# Substitutions in a minibinder against a XerD-like tyrosine recombinase

The target is the Tyr recombinase domain of a XerD-like tyrosine recombinase from Streptococcus mutans serotype c.

Target sequence: PLLTPAYQEVDLSVLYRKIGDSKGQLIALLIVELGLSPSEIIQLKWENIALEFQVLTIVNEKVMRILEIPQLLLPYLEGEHKAVYLFDNKGEAYSRQWLFQKLNYYLASVDLSQMTAQKLREQYIIKEKNKGTAILDLTRKLGLKSPVTLEKYFKN

Starting binder sequence: MSEKERIARNKALRKPLRPIMLAVRNALAEAFRKADETPSKKDKKFYEDVGRGFVLIMIELIKLVN

Predicted complex (target, then binder):
Amino acid sequence: PLLTPAYQEVDLSVLYRKIGDSKGQLIALLIVELGLSPSEIIQLKWENIALEFQVLTIVNEKVMRILEIPQLLLPYLEGEHKAVYLFDNKGEAYSRQWLFQKLNYYLASVDLSQMTAQKLREQYIIKEKNKGTAILDLTRKLGLKSPVTLEKYFKN
Amino acid sequence: MSEKERIARNKALRKPLRPIMLAVRNALAEAFRKADETPSKKDKKFYEDVGRGFVLIMIELIKLVN
Repeated sequence: PLLTPAYQEVDLSVLYRKIGDSKGQLIALLIVELGLSPSEIIQLKWENIALEFQVLTIVNEKVMRILEIPQLLLPYLEGEHKAVYLFDNKGEAYSRQWLFQKLNYYLASVDLSQMTAQKLREQYIIKEKNKGTAILDLTRKLGLKSPVTLEKYFKN
Repeated sequence: MSEKERIARNKALRKPLRPIMLAVRNALAEAFRKADETPSKKDKKFYEDVGRGFVLIMIELIKLVN
């Protein structure tokens, strides 16, 4: 008998219902579409983003990497941005606790209280696997040093 | 040069640099693909080093246009 549960995509279409709904919405979208960690999100600067080329860079971690910004995220990032950070606290980054508070408040407001940042990042992994992304490519997209933590999603 | 003038100059570089930035993005993807496909540990390290080099170049190009 098969004892390994299937990892399944959850219907998260509500996350796209209203462009610019809240900071929590953008946080959720950055996790589910780009696989960013809370630490990476609070450190993300506008200078790390080039929307014209649909490129975002992660430069504040052990593994520097480049991510393609999916087309559906572009409307959420458009406009003139004078601040240093995407989530700017008077020129400084917010804390991870601030991020979790904003994220969890938003998720509750759209009836997704059972979701967490970790579960949203898991949904990114599942979606990429289902699209056919190879495990080593996904390892690089997530900034991981090895595929070990991803292996459970790729076995049956 | 004022900060406002520097930002405007940097943003003006976006159009002329676009084909270069797209080429760099495509090159890094190809280098990592080759690294994943090769059975040779020596060739794998070579292509991974090349891919990382292009990542660093792209990071600097993005800074240049911002």

All structures and outcomes here are computed predictions, and none comes from a laboratory measurement.

## I59L

The I59L mutant ranks lower than the starting design. Ile59, in the binder's second helix, rests against the target's Thr57, Val59 and Met64. With leucine, the binder has no reliably predicted placement. The two side chains are equally large and nonpolar, so this patch probably responds to where the chain branches.

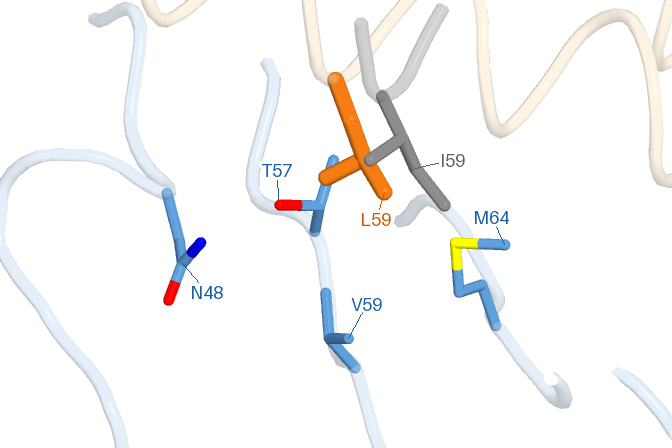
I59L, with the old side chain in gray, the new one in orange and the target's Asn48, Thr57, Val59 and Met64 in blue. These views use one predicted model apiece and draw its polar contacts as dashes; the text goes by what most predictions agree on, which may be fewer bonds.

## R18N + I62N

This pair also ranks below the starting design. Arg18, in the binder's first helix, lies against the target's Phe53, while Ile62, in the second, meets the target's Asn48, Ala50 and Val55. The mutant's position on the target is uncertain. Short, polar asparagines plausibly cover these largely nonpolar surfaces poorly, but either substitution could be responsible.

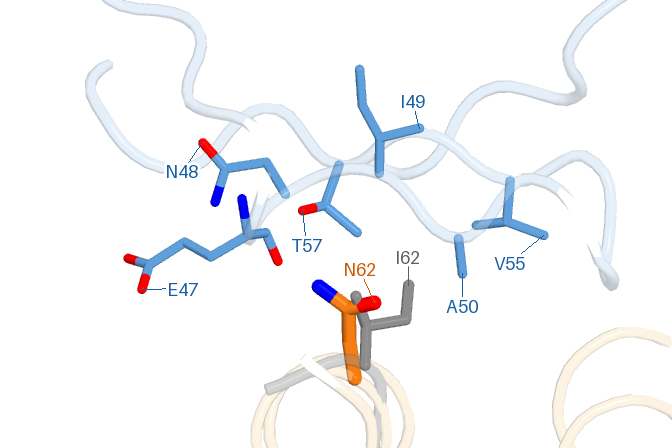
I62N, overlaid on the earlier design's pose, near the target's Asn48, Ala50 and Val55.

## L22R

L22R ranks far higher and becomes the best design so far. Neither leucine nor arginine at this first-helix position makes a lasting contact with the target. Elsewhere, the binder's Arg14 gains contact with the target's Phe53, and its Asp36 comes near the like-charged Asp137 of the target. These shifts do not explain so large a gain.

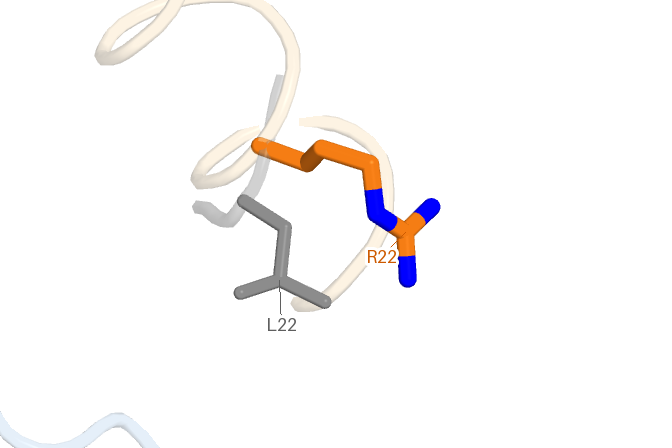
L22R, with no target residue near enough to be drawn.

## I62V

With I62V the design ranks higher again, and the substitution is kept. In the preceding design, Ile62 touches the target's Ala50 and Val55. Valine retains both and adds the target's Asn48, Ile49 and Thr57. Shedding a carbon may let the helix settle more closely against this junction of loop, helix and strand.

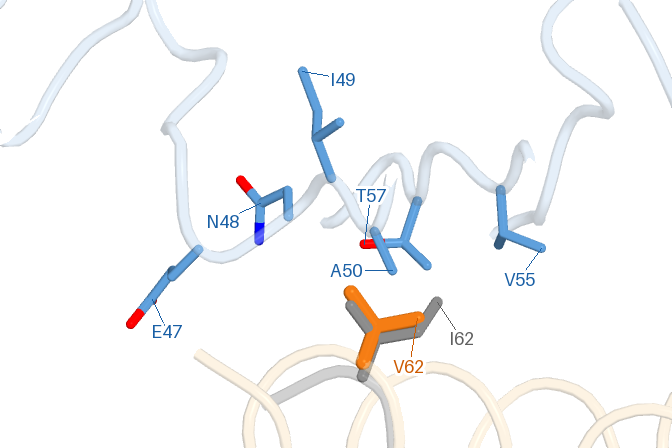
I62V among the target's Asn48, Ile49, Ala50, Val55 and Thr57.

## N66K

The N66K mutant ranks lower than the best design so far. Asn66, the binder's last residue, touches the target's Glu47 and hydrogen-bonds to the backbone of its Ile49. Lysine preserves both interactions and adds contact with Ile49, but forms no salt bridge to Glu47. Meanwhile, the salt bridge to the target's Glu52 passes from the binder's Arg18 to Arg14. The cause of the decline is unclear, and Asn66 stays.

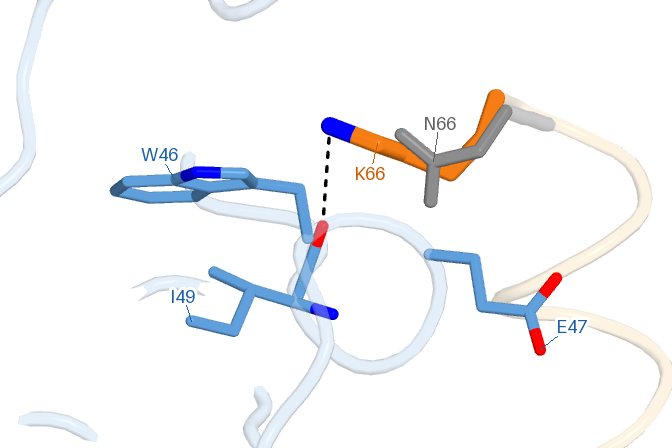
N66K beside the target's Trp46, Glu47 and Ile49.

## F32I

Substituting F32I lowers the ranking. Both side chains lie against the target's Arg140 from the binder's first helix. The binder's Arg14 gains a salt bridge to the target's Glu52, but its Asp36 loses contact with the target's Leu136. Isoleucine branches close to the backbone, which may disturb this stretch of helix. Phe32 is retained.

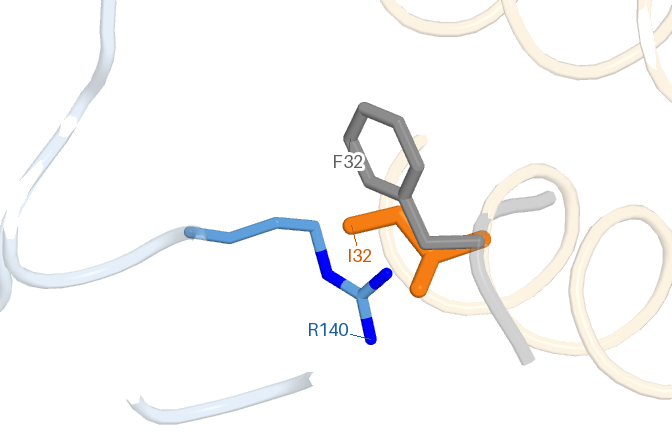
F32I next to the target's Arg140.

## M58A

M58A ranks higher and is carried forward. Met58, in the binder's second helix, leans on the target's Ile66, which alanine only grazes. The binder's Met21 and Arg25 now reach Ile66 as its Leu28 withdraws. At the target's Phe53, the binder's Leu17 gains contact, while Arg14 loses its contact and Arg25 its backbone hydrogen bond. Removing the long side chain seems to make room for the first helix to fit differently.

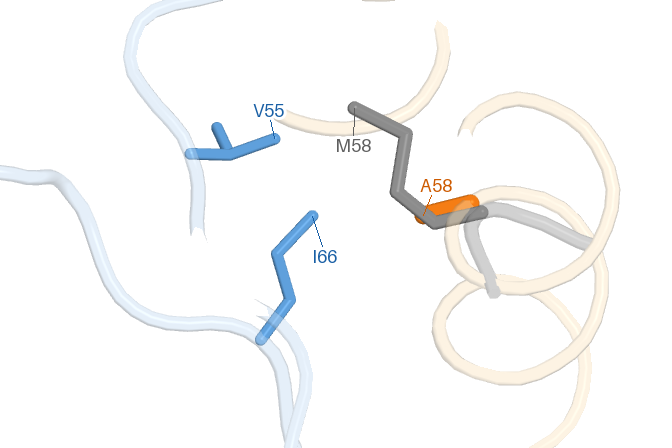
M58A near the target's Val55 and Ile66.

## R25L + K63D

Together, R25L + K63D rank higher, and both enter the best design so far. Arg25, in the first helix, touches the target's Val55 and Ile66 and forms a salt bridge with its Glu68. Leucine lies against Ile66 and Glu68, and the binder's Arg22 takes over the salt bridge. The binder's Ala58 also closes on Ile66.

Position 63, in the second helix, only brushes the target's Glu47 as either lysine or aspartate. The contacts suggest a useful division of labor, with leucine covering nonpolar surface and Arg22 supplying charge, but this mutant cannot separate the two substitutions.

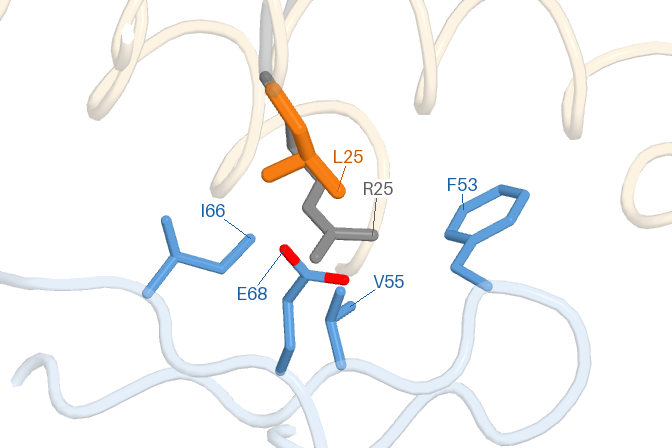
R25L near the target's Phe53, Val55, Ile66 and Glu68.

## L17F + V62L

This double mutant ranks far lower, and neither substitution is kept. Phe17 touches the target's Phe53, as Leu17 did. Leu62, however, gives up valine's contacts with the target's Asn48, Ala50 and Thr57 and also meets Phe53.

The whole binder shifts. Its Lys11 and Arg18 lose their salt bridges to the target's Glu80 and Glu52, and its Met21 leaves the target's Ile66. New contacts, including a bridge from the binder's Arg14 to Glu52, evidently do not compensate. Added bulk at either position could be displacing the helices.

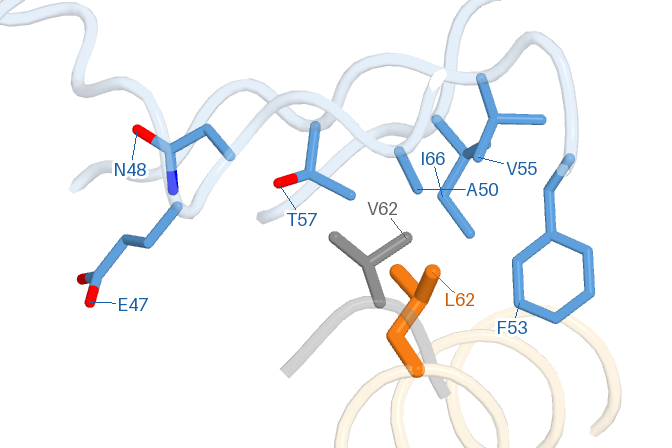
V62L with the target's Asn48, Ala50, Phe53 and Thr57.

## V62I

Restoring isoleucine through V62I ranks lower, so valine remains. Contact moves from the target's Asn48, Ala50 and Thr57 to its Ala50 and Val55. Although the binder's Leu25 gains the target's Val55, its Met21 and Ala58 lose the target's Ile66, and its Asn66 no longer rests on the target's Glu47. As the earlier I62V comparison suggests, one extra carbon may prevent close seating.

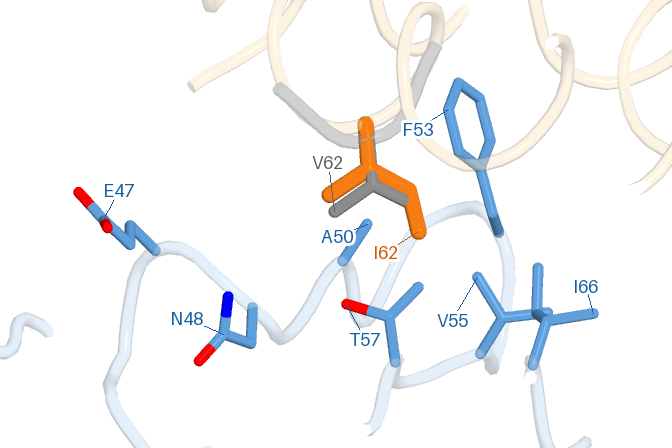
V62I with the target's Asn48, Ala50, Val55 and Thr57.

## F32N

The F32N mutant ranks about level with the best design so far and is not adopted. Asparagine maintains the contact with the target's Arg140, and the binder's Val55 picks up the target's Met64. Although an aromatic ring can stack against arginine, it appears dispensable here.

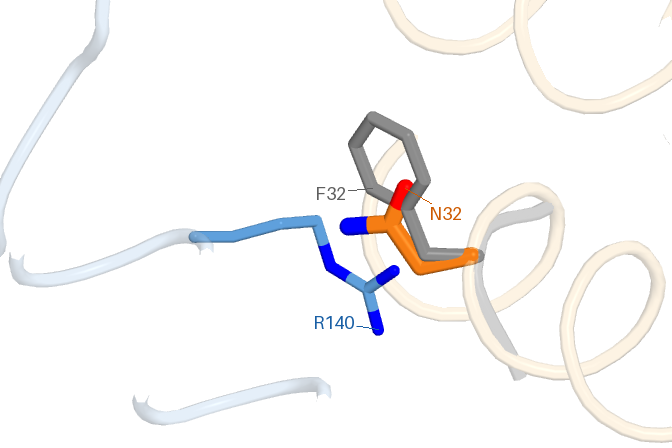
F32N beside the target's Arg140.

## L61M

L61M leaves the ranking essentially unchanged, and Leu61 stays. Both side chains, in the second helix, only skim the target's Phe53. The binder's Arg18 exchanges its salt bridge with the target's Glu52 for a hydrogen bond to that residue's backbone. A position so marginal to the interface plausibly has little preference between similar nonpolar residues.

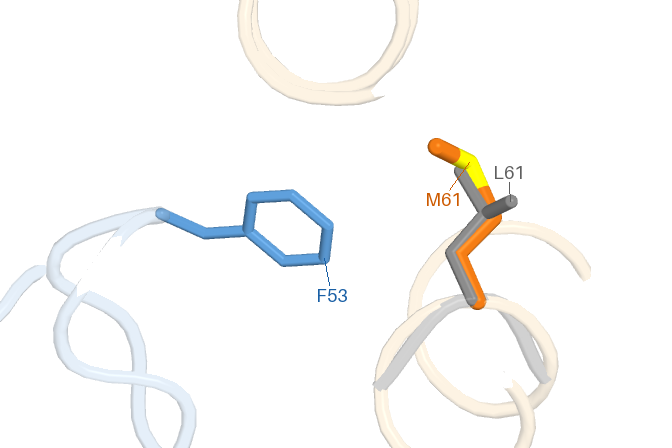
L61M near the target's Phe53.

## R22F + L25P

The ranking falls far lower with R22F + L25P, and both are discarded. Before the change, the binder's Arg22 pairs with the target's Glu68, and Leu25 covers the target's Ile66 and Glu68. Afterward, no dependable binding arrangement is predicted. Phenylalanine cannot form the salt bridge, and proline tends to break a helix, so either or both may account for the loss.

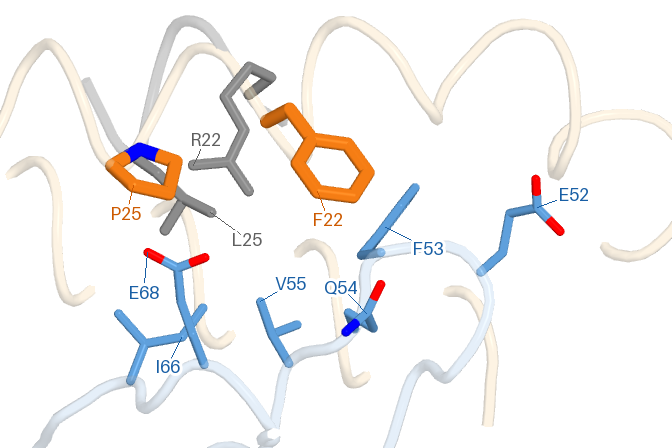
R22F + L25P, overlaid on the earlier design's pose, near the target's Phe53, Ile66 and Glu68.

## F32L

With F32L the design ranks about the same, so Phe32 remains. Leucine also lies against the target's Arg140. Phenylalanine, asparagine and leucine thus perform similarly despite their different sizes and polarities. Only isoleucine, which branches at its first side-chain carbon, does worse, supporting an explanation based on shape near the backbone.

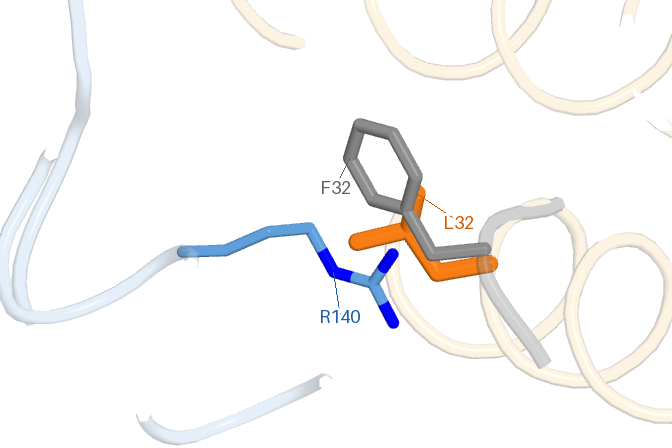
F32L against the target's Arg140.

## L25R

The reversion L25R ranks lower and is dropped. Arginine touches the target's Val55 and forms a salt bridge with its Glu68, but gives up leucine's contact with the target's Ile66. The binder's Arg22 loses its own bridge to Glu68, so the ion pair merely changes hands. Because Asp63 is present in both designs, this comparison isolates a benefit of Leu25.

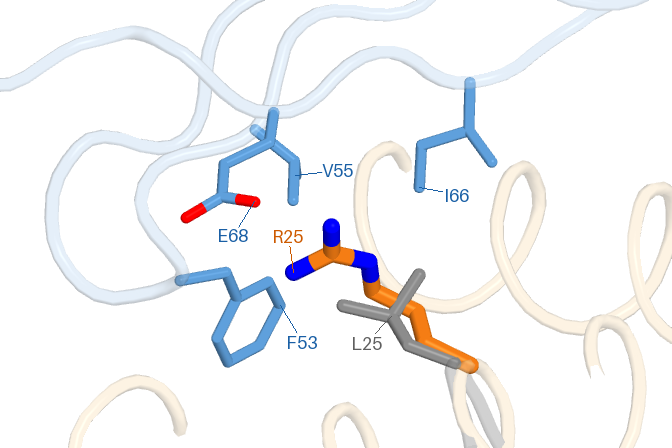
L25R with the target's Val55, Ile66 and Glu68.

## V62S

V62S ranks far lower than the best design so far and is not kept. Valine nestles against the target's Asn48, Ala50 and Thr57, whereas serine makes only glancing contact with its Ala50, Phe53, Val55 and Thr57. The binder also loses the Lys11 salt bridge to the target's Glu80, the Met21 contact with the target's Ile66, and the close fit of Asn66 against the target's Glu47. Serine is probably too small and polar to fill the site.

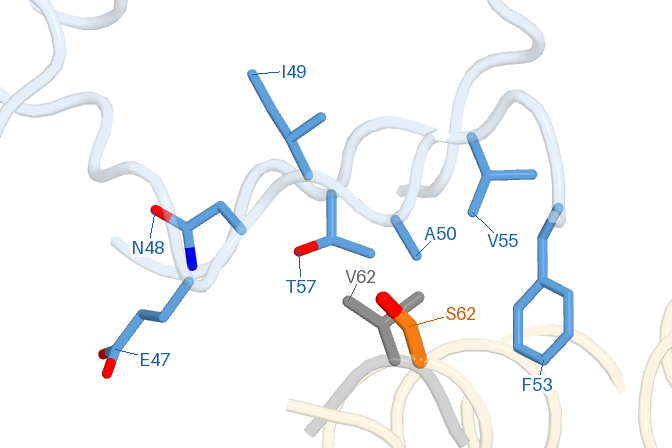
V62S among the target's Ala50, Phe53, Val55 and Thr57.

## The final design

The best design overall carries L22R + R25L + M58A + I62V + K63D. It ranks far higher than the starting design, and its interface is predicted with confidence.

Final binder sequence: MSEKERIARNKALRKPLRPIMRAVLNALAEAFRKADETPSKKDKKFYEDVGRGFVLIAIELVDLVN

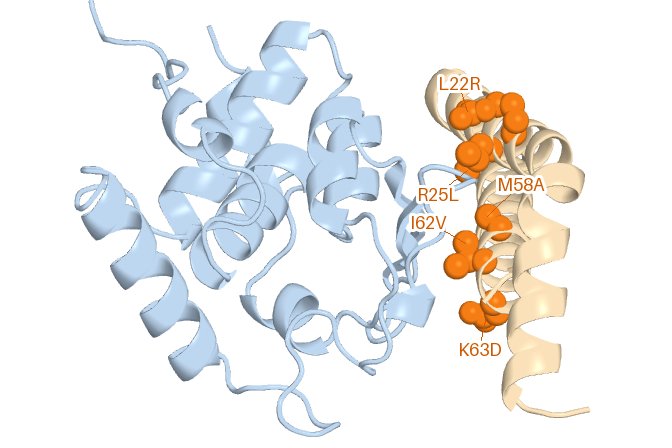
The final complex, with the target in pale blue, the binder in pale orange and the side chains that differ from the start as orange spheres.

## What this target wants from a binder

The predictions favor nonpolar side chains of closely matched size on the binder's second helix. Val62 fits the target's Asn48, Ala50 and Thr57, where isoleucine appears too large and serine too slight. Ile59 suits the target's Thr57, Val59 and Met64 better than leucine does. A small Ala58 shares the target's Ile66 with the first helix's Met21 and Leu25, while the binder's Leu17, Arg18, Met21 and Val65 surround the target's Phe53.

Charged partners border this core. In the modelled complex, the binder's Lys11, Arg18, Arg22 and Asp36 pair with the target's Glu80, Glu52, Glu68 and Arg140, respectively. Arginine at binder position 22 brings a large predicted gain, although its salt bridge appears only in later designs. At the binder's end, Asn66 hydrogen-bonds to the backbone of the target's Glu47 and Ile49 and is preferred to lysine.

Binder position 32 accepts leucine or asparagine but disfavors isoleucine, and position 61 accepts methionine. The contribution of Asp63 is unresolved. The predictions argue against a long side chain at 58, a return to arginine at 25, and the combinations R18N + I62N, L17F + V62L and R22F + L25P.